A binder for this site on a DUF2262 domain-containing protein, from an unclassified Clostridium, faces a mixed surface. Aromatic rings and methionines that favor burial lie among charged groups that need partners once water is displaced.

The target sequence is: MLNDLKYFADNTWNQALNIDNKIVEITIQGTKEAPAELYLHLAEKVISDVDNYLYKAQKQLDTWNLAQSCTPQISSFYFGDYGYGNGKDMNGGFTVSFSDSDQHTMHTVKFDMHNIPIGYEMWFA

The starting design, a 70-residue minibinder, is: MKITVLIEVASPALADLATARVREFLRARGLDGDVTIEVVPARPYPRRSPNEPPPPIRYHLFPDPDEDDQ

The binder's third strand pairs with the target's backbone at Tyr120 and Met122. Its helix lies over target Met122 and Phe124, and a long loop reaches target Phe8, Glu25 and Trp123. All complexes here are modelled, and the outcomes drawn from them are predictions, not measurements. Each binder mutant is made from, and compared with, the best design so far, called the working design.

What happens on changing arginine 43 to tyrosine?

Prediction: Computed binding goes down sharply. In the binder's loop, Arg43 rests against target Tyr84 and Met90. The mutant cannot be placed reliably, so its contacts are unknown, but a rigid ring may be a poor substitute for a flexible, charged chain.

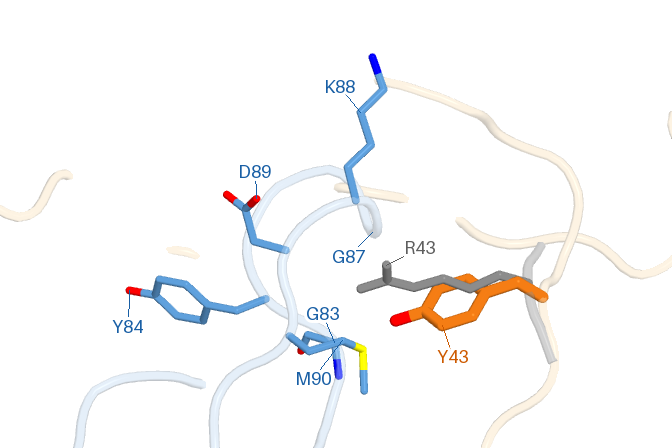
Binder arginine 43 (gray) to tyrosine (orange), with target residues including Tyr84 and Met90 in blue. In every panel, a dashed line is a polar contact in that particular model; a bond that most other predictions lack is treated as absent in the text.

How does glutamate 38 to phenylalanine fare?

Prediction: It is predicted to weaken binding. Glu38, on the binder's second strand, only grazes target Lys88, and phenylalanine finds no lasting partner. Binder Leu6, Glu8 and Arg43 also lose touch with target Tyr84, so the acid may help position this side of the binder.

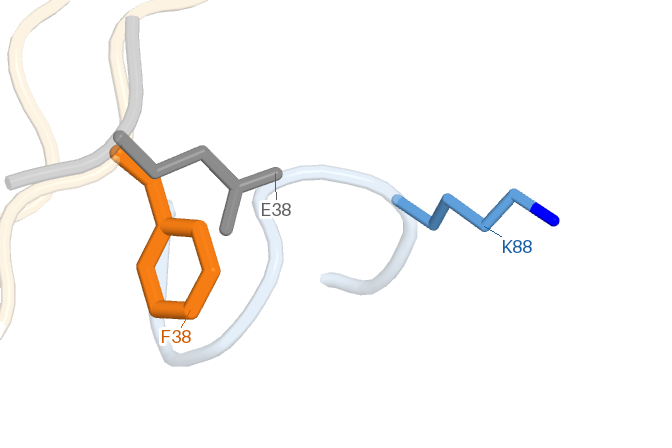
Glutamate 38 to phenylalanine, beside target Lys88.

What does arginine 58 to glutamate do?

Prediction: The modelled interaction gets much weaker. Arg58, on the binder's third strand, forms a salt bridge with target Glu121. No dependable arrangement emerges for the mutant, but reversing the charge probably turns attraction into repulsion.

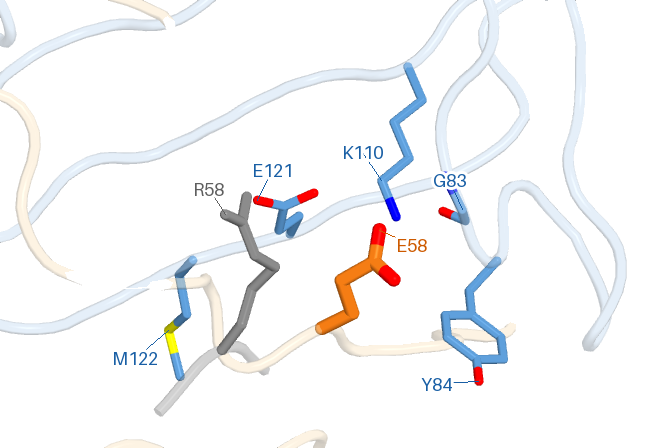
Arginine 58 to glutamate, overlaid on the earlier pose near target Lys110 and Glu121.

What about glutamate 38 to isoleucine with aspartate 64 to glutamate?

Prediction: The pair scores below the working design. Binder Glu38 just brushes target Lys88, and Asp64, in a binder loop, has no stable contact. The mutant's placement is uncertain, and these sparse contacts do not explain the loss.

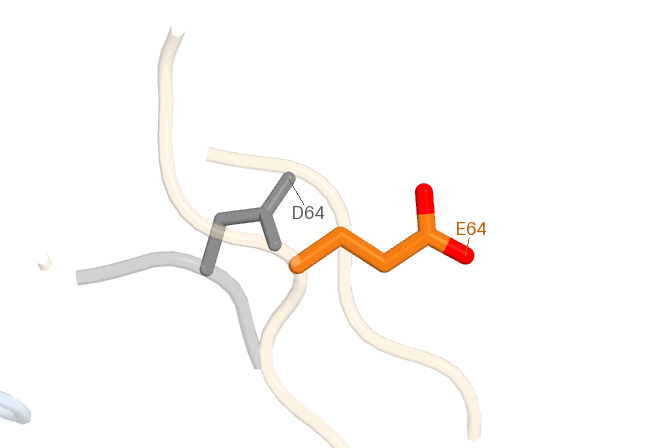
Aspartate 64 to glutamate, with no target residue near enough to draw.

What follows from arginine 43 to methionine plus isoleucine 57 to tyrosine?

Prediction: Together they are predicted to be harmful. Binder Arg43 lies against target Tyr84 and Met90, while Ile57, on the binder's third strand, hardly reaches target Trp123. Methionine keeps flexibility but drops the charge, which may matter, though without a trustworthy model or separate mutants neither mutation can be blamed.

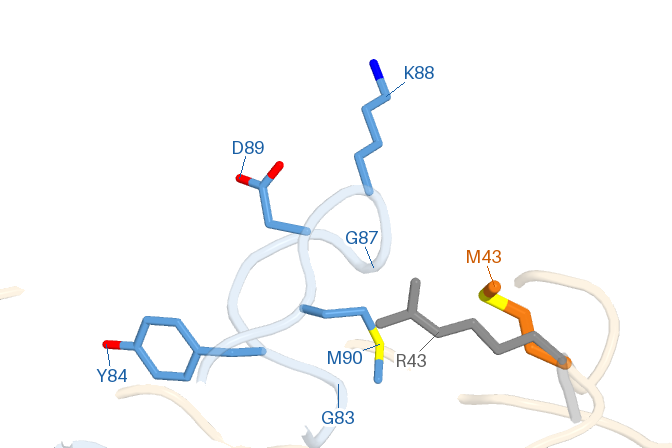
Arginine 43 to methionine, near target Tyr84 and Met90.

How does binding respond to arginine 47 to phenylalanine?

Prediction: The mutation is predicted to weaken binding greatly. In the binder's loop, Arg47 leans on target Phe8 and hydrogen-bonds through its backbone to target Asp10. The mutant's position is unresolved, but that nearby acid may favor a positive side chain over a nonpolar ring.

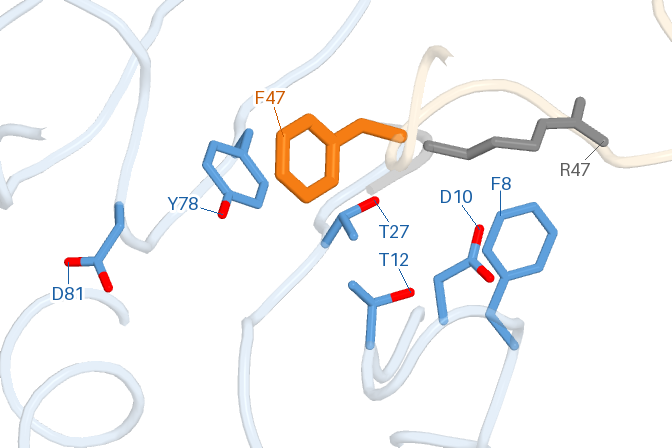
Arginine 47 to phenylalanine, near target Phe8 and Asp10.

What is the effect of arginine 29 to serine?

Prediction: Computed binding goes down. From the binder's helix, Arg29 hydrogen-bonds to the backbone of target Leu66 and touches target Gln68. Serine is probably too short to do both, although its contacts cannot be read with confidence.

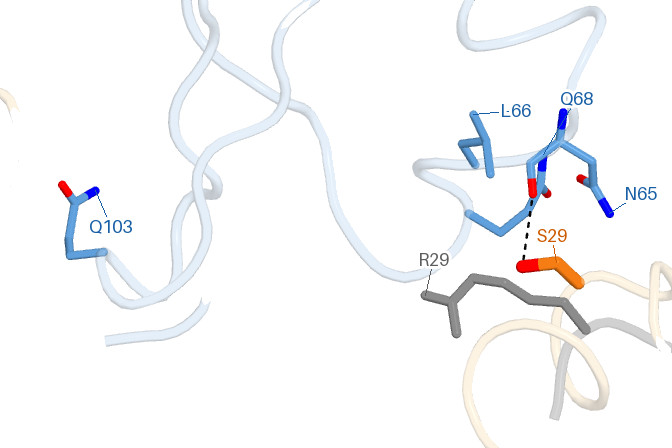
Arginine 29 to serine, near target Leu66 and Gln68.

And arginine 29 to tyrosine?

Prediction: This mutant scores far below the working design. It settles into no convincing position. Since small and large replacements both fall short, arginine's flexible reach and hydrogen-bond donors may be what suit the backbone of target Leu66.

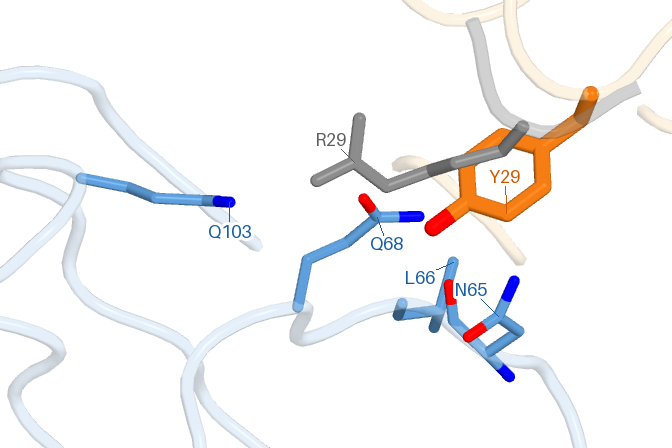
Arginine 29 to tyrosine, overlaid on the earlier pose near target Leu66 and Gln68.

What comes of phenylalanine 25 to alanine?

Prediction: It is predicted to be very harmful. Phe25, on the binder's helix, covers target Met122 and Phe124. The mutant complex is too uncertain to interpret, but a methyl group would presumably leave that hydrophobic patch poorly covered.

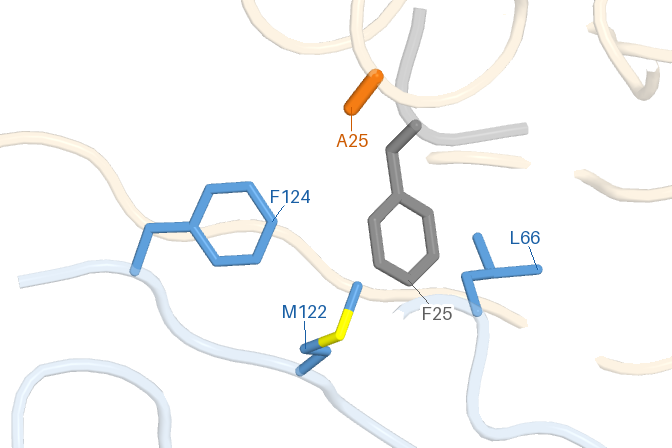
Phenylalanine 25 to alanine, facing target Leu66, Met122 and Phe124.

How does proline 50 to arginine fare?

Prediction: It is predicted to strengthen binding, and the mutant replaces the start as the working design. In the binder's loop, Pro50 touches target Phe8, Asn14 and Glu25. Arginine gives up Asn14, keeps the others and hydrogen-bonds through its backbone to Glu25. Binder Asn51 and Arg29 also gain backbone hydrogen bonds, to target Glu25 and Asn65 respectively. Proline lacks a backbone NH, so its removal may matter as much as arginine's arrival.

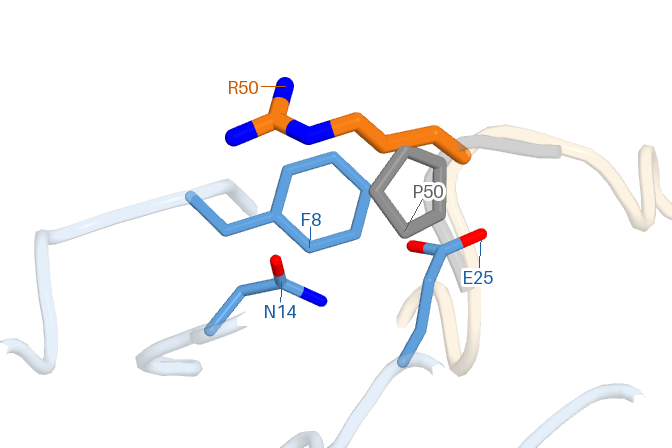
Proline 50 to arginine, near target Phe8, Asn14 and Glu25.

What does phenylalanine 62 to tryptophan do?

Prediction: It is predicted to be harmless, scoring about level with the working design, and is not kept. On the binder's third strand, Phe62 lies along target Tyr84, Gly85, Asn86 and Gly87. Tryptophan loses Gly85 but hydrogen-bonds to the backbone of Asn86, changes that may cancel out.

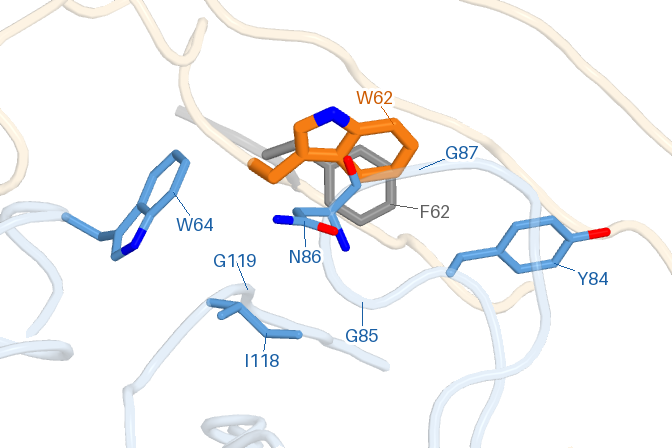
Phenylalanine 62 to tryptophan, beside target Tyr84 through Gly87.

What happens with proline 63 to arginine?

Prediction: The modelled interaction gets stronger, and the mutation is carried forward. Pro63, on the binder's third strand, meets only target Trp64. Arginine preserves that contact, lies against target Thr63 and hydrogen-bonds to its backbone, while binder Leu31 now reaches Trp64 too. A long chain with a polar tip seems to suit an aromatic ring beside an available carbonyl.

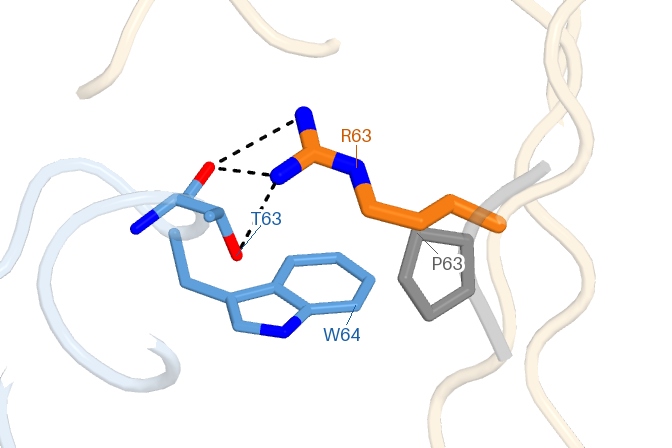
Proline 63 to arginine, near target Thr63 and Trp64.

What about asparagine 51 to alanine with leucine 61 to methionine?

Prediction: Computed binding goes up, and both join the working design. In the binder's loop, Ala51 keeps the backbone hydrogen bond to target Glu25 but sheds asparagine's other contacts with it. On the binder's third strand, Met61, like leucine, nestles among target Trp64, Tyr120 and Met122 and pairs with the Tyr120 backbone. Binder Arg43 gains contact with target Met90, and binder Arg29 leaves target Asn65. These shifts do not clearly explain the gain, and neither mutation can be credited alone.

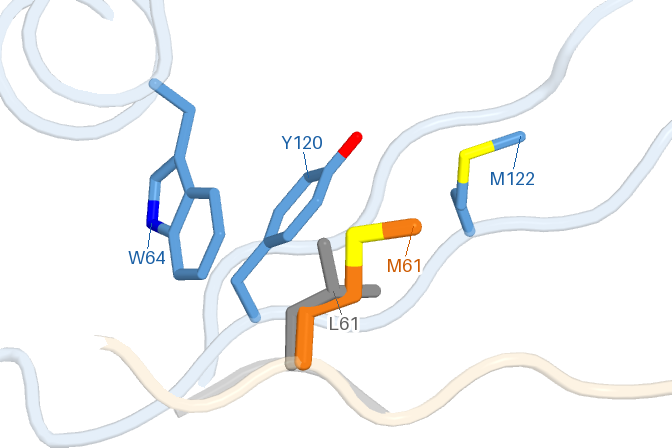
Leucine 61 to methionine, among target Trp64, Tyr120 and Met122.

What follows from phenylalanine 25 to tryptophan plus arginine 29 to serine?

Prediction: The pair is predicted to weaken binding substantially. On the binder's helix, Trp25 keeps target Met122 but trades target Leu66 and Phe124 for Trp64, Gln68 and Tyr120. Binder Ser29 hydrogen-bonds to target Gln68, where arginine touches that residue and bonds to target Gln103. Among other shifts, binder Ser49 loses its hydrogen bond to target Glu25. The larger ring may reseat the helix, but serine alone is already unfavorable in the starting design, so the blame cannot be divided.

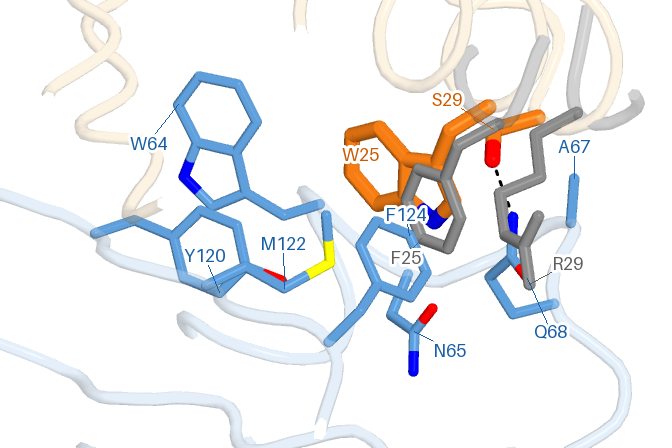
Phenylalanine 25 to tryptophan and arginine 29 to serine, near target Trp64, Gln68 and Met122.

How does tyrosine 45 to arginine combine with phenylalanine 62 to tryptophan?

Prediction: The mutant scores below the working design. In the binder's loop, Tyr45 rests on target Gly83 and Met90, whereas arginine forms a salt bridge with target Glu121. Binder Trp62 retains phenylalanine's contacts. Losses elsewhere include binder Phe25 on target Phe124 and the salt bridge from binder Glu38 to target Lys88. Tryptophan alone is neutral in an earlier design, which points tentatively to the missing tyrosine.

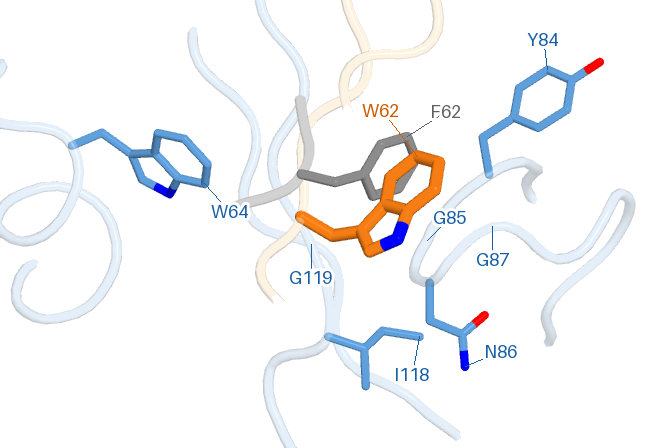
Phenylalanine 62 to tryptophan, near target Tyr84, Asn86 and Gly87.

What is the effect of proline 55 to tyrosine?

Prediction: The modelled interaction gets far weaker. Pro55, in the binder's loop, sits against target Trp123. Tyrosine keeps that contact, adds target Phe124 and Ala125, and hydrogen-bonds to the backbone of target His104. However, binder Ser49 loses its bond to target Glu25, and binder Glu52 moves from target Met106 to Trp123. Proline's stiffness may hold the loop in a shape worth more than the added contacts.

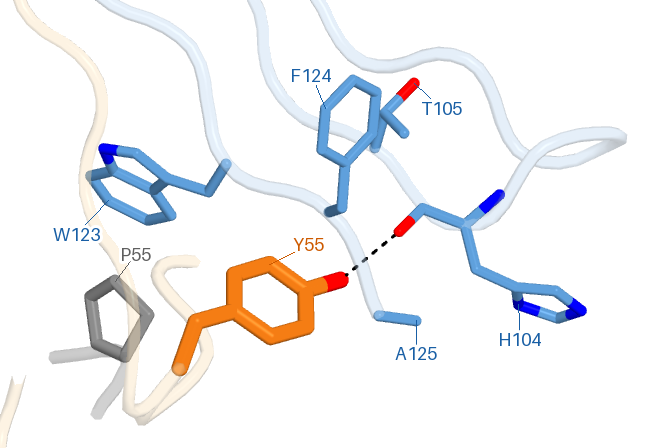
Proline 55 to tyrosine, near target His104, Trp123 and Phe124.

The best design overall scores far above the start. It carries proline 50 to arginine, asparagine 51 to alanine, leucine 61 to methionine and proline 63 to arginine.

Its sequence is: MKITVLIEVASPALADLATARVREFLRARGLDGDVTIEVVPARPYPRRSRAEPPPPIRYHMFRDPDEDDQ

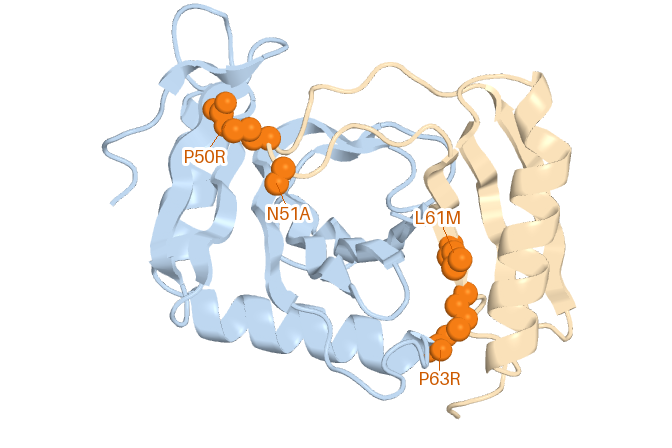
The final complex, with the target pale blue, the binder pale orange and side chains that differ from the start as orange spheres.

Against this target, the predictions favor a binder strand that pairs, through positions 59 and 61, with the backbone of target Met122 and Tyr120. Around it they favor hydrophobic cover from the binder: phenylalanine at 25, methionine at 61 (tested only alongside alanine at 51), an aromatic ring at 62 and probably tyrosine at 45.

They also favor arginine at particular binder positions: 58 opposite target Glu121, 63 by target Thr63 and Trp64, 29 by target Gln68, and 43 and 47 against target Tyr84 and Phe8. The binder's loop does best with its backbone at 50 and 51 free to bond to target Glu25, and with proline retained at 55.

The predictions disfavor an acid at binder position 58, a tiny side chain at 25 or 29, and aromatic replacements at 29, 38, 43, 47 and 55. A new contact seems to pay off mainly when the surrounding interface stays in place.